The binder covers a largely helical surface of the flagellar protein FliT from Bacillaceae, where nonpolar side chains lie among many charged ones. The starting design is a 75-residue minibinder. All structures are computed, and each effect on binding is a call drawn from how a predicted interface was rated, with nothing measured.

Target sequence: MTQVKDVYMATKKLWNHVRTPLPEDLDARDKYIVRMNTLLERRRRLLDEVGEVSEATAREQRYIREMFRMNQEIEQQMNEKRFALRSDYNWTKHRRTTGRKYKNPYDAGTPDGIFFDKKN

Starting binder: MEKKEKKDKKKKKKNYKKPDFLLGKFFKILLDLLDAEIAWLKKLFGDDEEGKELIKSAEQRKKRFIEKFQDFLDE

In silico complex, binder last:
């Protein structure tokens, strides 16, 4: 049976990972993100296996409070790293816009709401 | 660095397409993090009236985050 401590330990591993800097090399960035995803999926699996915690012991409450603090720090770290990824995204987007001298199909009159992908 | 990078030549050729894929994957990971927090709140406080407000607040924070990120991608 998965315990609250197991989820805490998985959270700490993720917390340790995001404290390392995002690499500049695109291949290294991919591996960094893959590792982050692997750690998060492992934590998700452990969290799903934890039963109800309606009567958490004092120790369990402490682990849970620490996990919330670490989640906030993980979120902040990821938000800061997002801007570096955006810089690469804008470079790619700029190249594609510059390479298109003419709009492909003449769709300027079509409402964009019909063409949106719901899963972006 | 160049001594061990014989196989890197192949990989570098593919990387020019990855930035928008990496950003999308990063966004999904961040959403999964927020979902885990909401799941914890539901396990701890789901039947409590104050807990319901905490859960609503966390869900609204997630919703704002999604909206800001979609604006970020559209620029």
């Amino acid at each position: 049976m998965t315990q609250v401590k197991d989820v805490y330990m998985a959270t700490k591993k993720l917390w340790n990972h995001v404290r390392t800097p995002l690499p500049e090399d695109l291949d290294a960035r991919d591996k960094y993100i893959v590792r982050m995803n692997t750690l998060l999926e492992r934590r998700r699996r452990l969290l799903d296996e934890v039963g109800e915690v309606s009567e958490a012991t004092a120790r369990e409450q402490r682990y849970i409070r620490e996990m919330f603090r670490m989640n906030q720090e993980i979120e902040q770290q990821m938000n800061e790293k997002r801007f570096a990824l955006r810089s690469d995204y804008n470079w790619t987007k700029h190249r594609r816009t510059t390479g298109r001298k003419y709009k492909n199909p003449y769709d300027a009159g079509t409402p964009d709401g019909i063409f949106f992908d719901k899963k972006n | 660095m160049e001594k061990k990078e014989k196989k890197d030549k192949k990989k570098k050729k593919k990387n020019y397409k990855k930035p928008d894929f990496l950003l999308g994957k990063f966004f999904k990971i961040l959403l999964d993090l927020l979902d885990a927090e909401i799941a914890w709140l539901k396990k701890l406080f789901g039947d409590d009236e104050e807990g319901k407000e905490l859960i609503k607040s966390a869900e609204q924070r997630k919703k704002r985050f999604i909206e800001k990120f979609q604006d970020f991608l559209d620029e």

Each step makes substitutions in the reference, which is the best design up to that point.

## Step 1: N15D

N15D puts a negative charge in the binder's first helix. The starting design has no reliable placement on FliT, so N15 has no assignable partners. Computed binding stays about level, the placement remains uncertain, and the substitution is dropped.

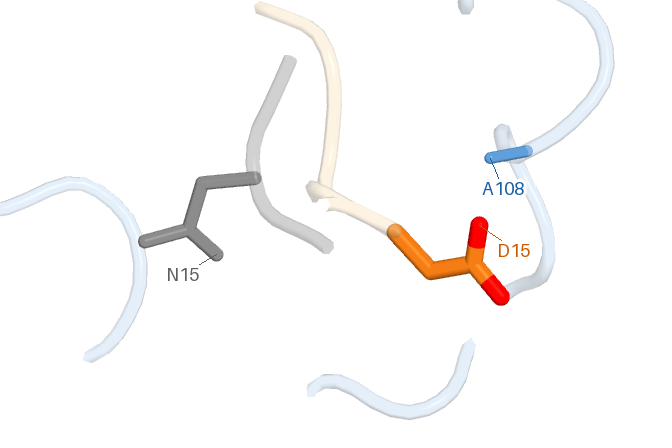
N15D near target A108, with the old binder laid onto the new pose and, as in every close-up, the old side chain gray, the new one orange and target residues blue. Here and below, any dashes link polar atoms that lie close in one sampled model; the discussion ignores those that don't recur across predictions.

## Step 2: A36M and D74E

A36M enlarges a side chain in the first helix, and D74E lengthens an acid in the second. Neither old residue has known contacts. The pair is predicted to be harmless, but yields no dependable pose and is not kept.

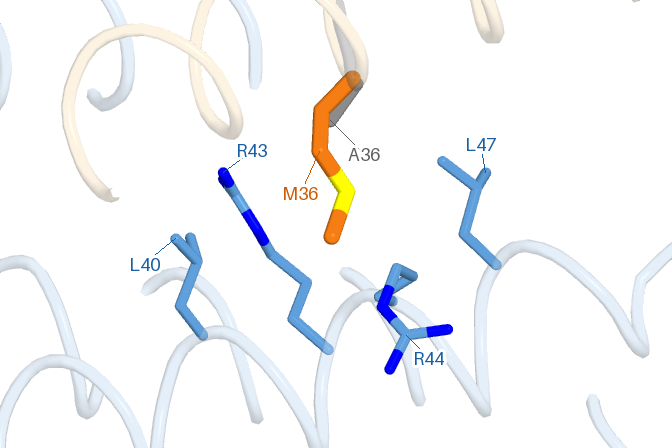
A36M with target L40, R43, R44 and L47.

## Step 3: L41I and K43V

L41I and K43V bring β-branched side chains into the first helix, at positions whose partners are unknown. The variant underperforms in silico and is discarded. It has no trustworthy contacts to explain this, though β-branched residues generally suit helices less well than leucine or lysine.

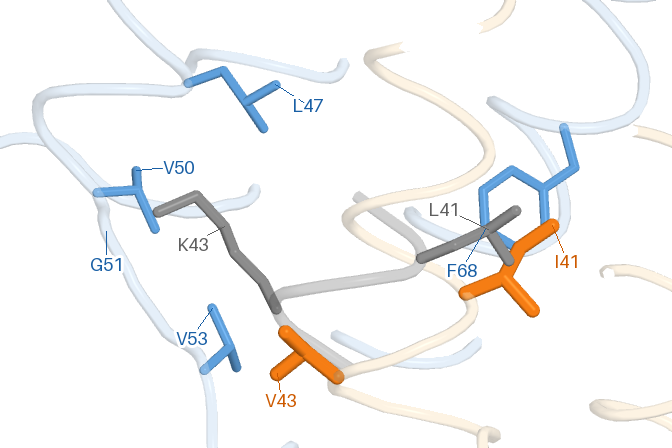
L41I and K43V with target L47, V50, V53 and F68.

## Step 4: D32Q and A36I

D32Q removes a charge and A36I adds nonpolar bulk a helical turn away, again with no old contacts to go on. Predicted affinity hardly moves. The binder still lacks a convincing position, and the starting design remains the reference.

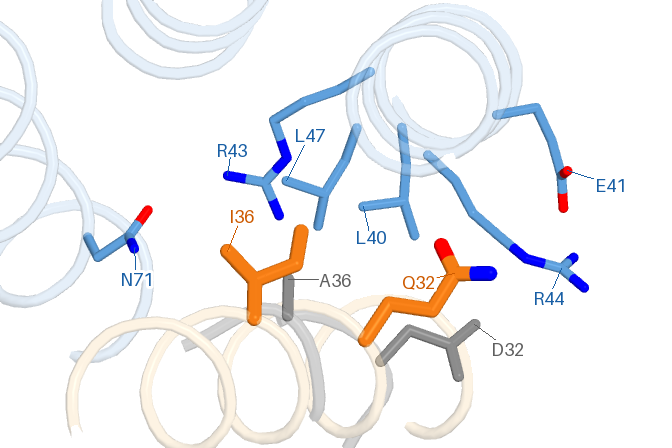
D32Q and A36I with target L40, R43, R44 and L47.

## Step 5: P19L

P19L replaces a proline in the first helix that has no defined partners. Computed binding goes up sharply, and the variant becomes the reference.

The binder now has a credible pose, with L19 resting against target L26, D88, Y89 and T92. Leucine probably helps in two ways: it supplies the backbone NH that proline lacks, steadying the helix, and it reaches nonpolar surface on L26 and Y89.

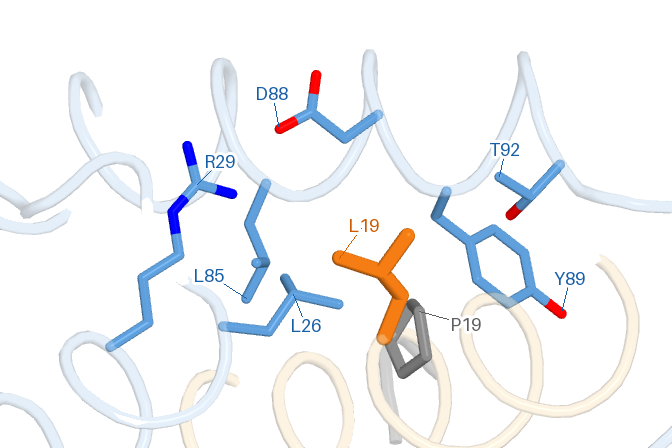
P19L with target L26, D88, Y89 and T92.

## Step 6: D20S and W40L

D20S shortens a residue lying against target Y89, while W40L shrinks one that contacts target L47, M67 and F68. Together they are predicted to be harmless, and the reference stands.

The pose shifts. S20 still meets Y89, and binder L40 keeps L47 and F68 but loses M67. Binder F45 also reaches F68, which may make up for the missing indole.

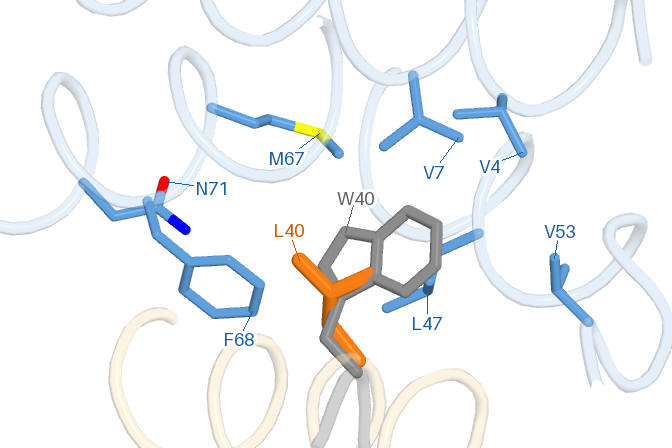
W40L with target L47, M67 and F68.

## Step 7: K18R and K43W

The substitutions are K18R and K43W. Binder K18 lies on target L26 and forms a salt bridge with D27, while K43 contacts target L47 and hydrogen-bonds to the V50 backbone. Predicted affinity falls steeply, and the pair is rejected.

The binder no longer has a reliable pose. Arginine preserves the charge, whereas tryptophan swaps a flexible amine for a rigid ring, so K43W is the likelier cause, though neither is tested alone.

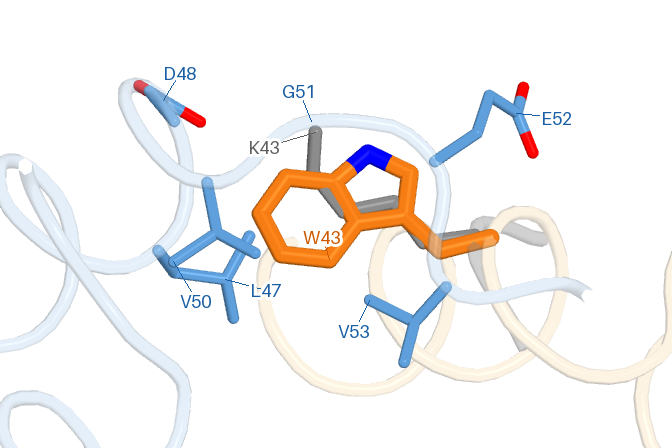
K43W with target L47, D48, V50 and G51.

## Step 8: D20L and A39F

D20L changes the residue beside target Y89, and A39F enlarges an alanine that only grazes target R44 and L47. The combination is predicted to be harmful and is set aside.

L20 keeps the Y89 contact and F39 leans on L47, while binder F27 and L31 leave target P105. The ring may be too bulky for this edge of the interface, but the two effects cannot be separated.

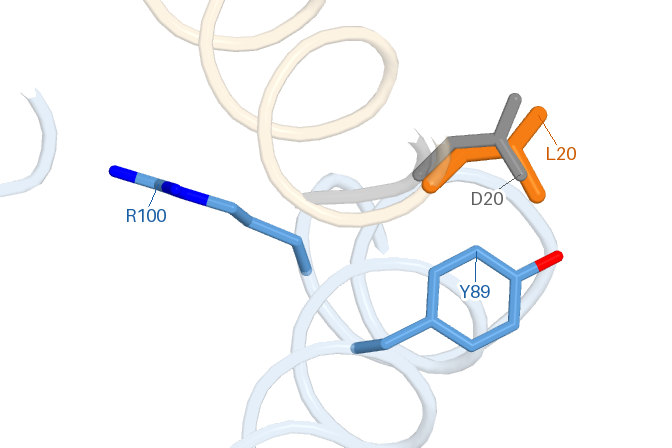
D20L with target Y89 and R100.

## Step 9: A39S

A39S adds a hydroxyl to the same alanine at the fringe of target R44 and L47. Computed binding goes down, so alanine stays.

S39 just brushes target L47 and D48, with no hydrogen bond, and the P105 contacts disappear again. Taken with step 8, this suggests that position 39 suits a small, nonpolar, helix-favoring residue.

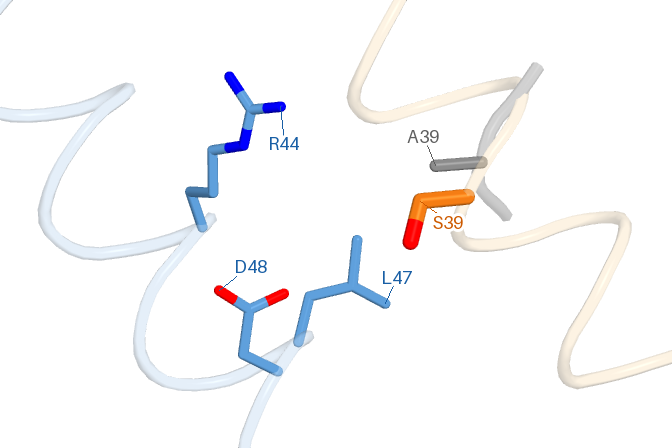
A39S with target R44, L47 and D48.

## Step 10: F27W

F27W enlarges a binder ring that sits on target P105 and A108. The predicted effect is neutral, and F27 is retained.

W27 lies against target R82 instead, and binder D35 and K62 lose their hydrogen bonds to target Y106. The contacts with this C-terminal stretch of FliT therefore seem dispensable, and their loss is a weak explanation for steps 8 and 9.

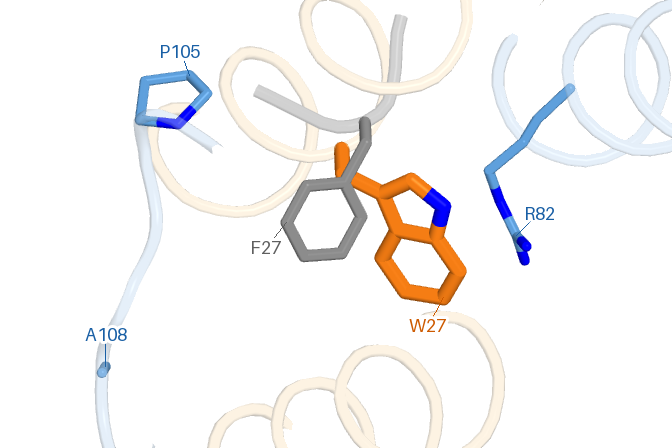
F27W with target R82, P105 and A108.

## Step 11: F27P and L73I

F27P changes the same ring on P105 and A108, and L73I alters a second-helix residue touching target Y102. This variant underperforms badly in silico and is not kept.

Neither new residue holds a lasting contact, and the binder shifts. Since tryptophan leaves the same partners without cost, a proline disrupting the middle of the helix is the more plausible cause, although L73I may contribute.

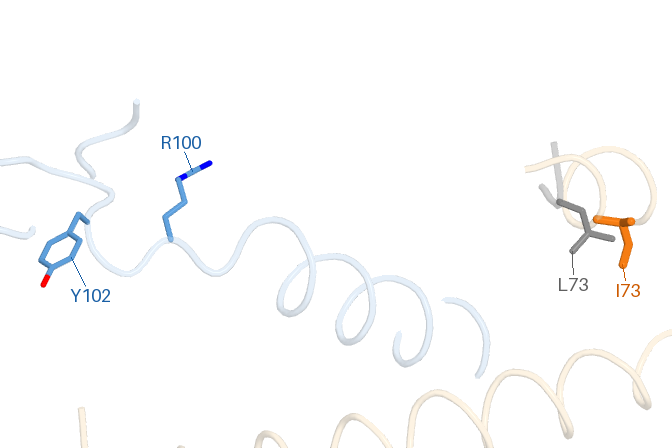
L73I with target R100 and Y102.

## Step 12: L44K

L44K puts a charge where the binder's leucine nestles among target V53, I64 and F68. Predicted affinity falls, and the leucine stays.

K44 still touches V53 and I64 and gains a hydrogen bond to the V53 backbone, but loses F68. That bond apparently cannot repay the cost of placing an amine in a hydrophobic patch.

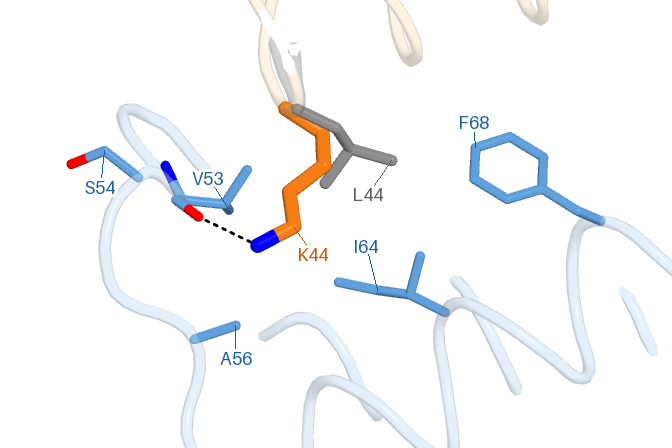
L44K with target V53, I64 and F68.

## Step 13: D20W and F72Q

D20W sets a large ring at the position next to target Y89, and F72Q removes one that contacts target R86 and Y89. Computed binding is essentially unchanged, as is the reference.

W20 meets Y89, while Q72 keeps only R86. Serine, leucine and tryptophan at position 20 all preserve the Y89 contact, so the position looks permissive, though each comes with a second substitution.

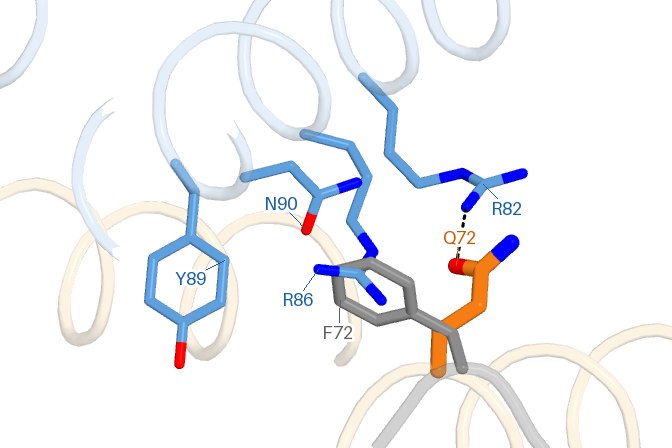
F72Q with target R86 and Y89.

## Step 14: Y16H and A36D

Y16H replaces a ring resting on target Y89, T92 and K93, and A36D gives a charge to an alanine that skims target R43, R44 and L47. The pair outperforms the reference in silico and takes its place.

H16 keeps the old packing and adds hydrogen bonds to Y89, T92 and R96. D36 settles against R44 and L47 and forms a salt bridge with R44, as does the unchanged binder D32. A compact polar ring and an acid facing arginine both make chemical sense, and neither can be credited alone.

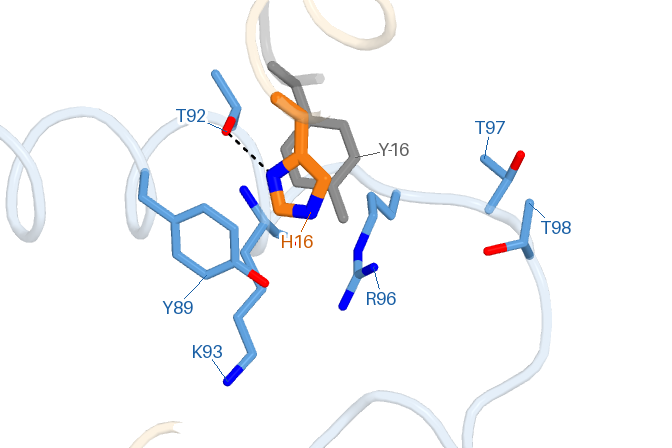
Y16H with target Y89, T92, K93 and R96.

## Step 15: K12N and F65Y

K12N removes a lysine that touches target T92 and R95, close to the arginine's like charge. F65Y adds a hydroxyl to a second-helix ring lying on target R82. The substitutions are predicted to be helpful, and both enter the reference.

N12 stays on T92 and hydrogen-bonds to its backbone. Y65 now lies against target E75 and hydrogen-bonds to it, and binder L33 gains contact with target M78. Relief of repulsion and the new hydrogen bonds could each account for the gain.

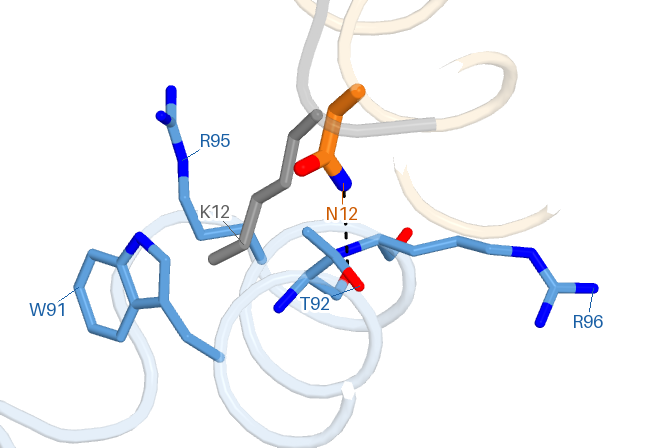
K12N with target T92 and R95.

## Step 16: D32G

D32G removes a binder side chain that rests on target R44 and forms a salt bridge with it. The change is predicted to be harmless but brings no advantage, so D32 is kept.

G32 makes only glancing contact with target L40 and R44, and binder H16 loses its hydrogen bond to Y89. The salt bridge may be expendable because D36 can still pair with R44.

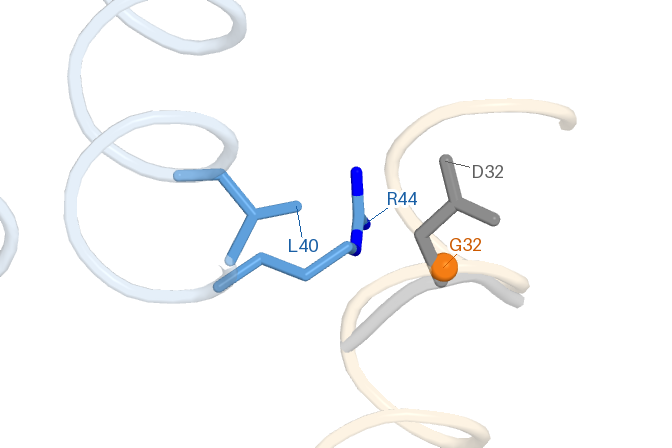
D32G with target L40 and R44.

## What this target wants

The best design is the reference from step 15, carrying K12N, Y16H, P19L, A36D and F65Y. Its computed binding is far above that of the start, and its interface is predicted with confidence.

Final binder: MEKKEKKDKKKNKKNHKKLDFLLGKFFKILLDLLDDEIAWLKKLFGDDEEGKELIKSAEQRKKRYIEKFQDFLDE

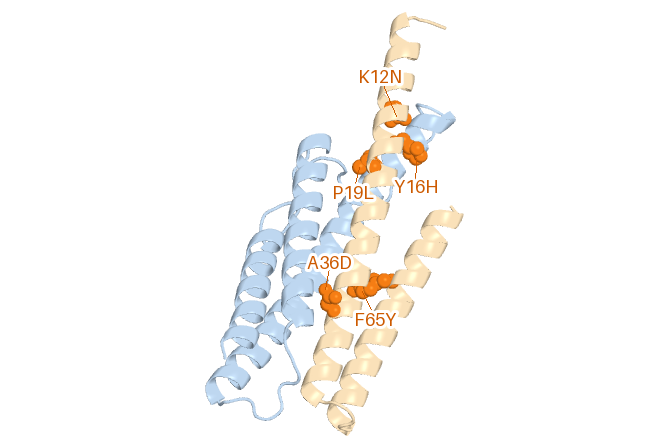
The final complex, with the target pale blue, the binder pale orange and side chains that differ from the start as orange spheres.

The predictions favor a long first helix with a nonpolar face. Leucine at binder position 19, against target L26 and Y89, has the clearest support. L23, F26, I29, L30 and L33 continue the face across target I33, M36, M78 and L85, though they are never varied. At the far end, positions 40 and 44 suit hydrophobic side chains facing target L47, V53, I64 and F68.

Around this face, the predictions favor matched polar groups: an acid at 36 for target R44, neutral hydrogen-bonding residues at 12 and 16 near T92, and tyrosine at 65 for target E75. Lysines at 18 and 43, reaching target D27 and the backbone around V50, are worth keeping. All of this polar evidence comes from paired substitutions.

Positions 20 and 32 appear tolerant, and 27 accepts either aromatic tried. The predictions argue against proline in the first helix, a charge at 44, replacing the alanine at 39 with serine or a bulky ring and, less certainly, a positive charge beside target R95.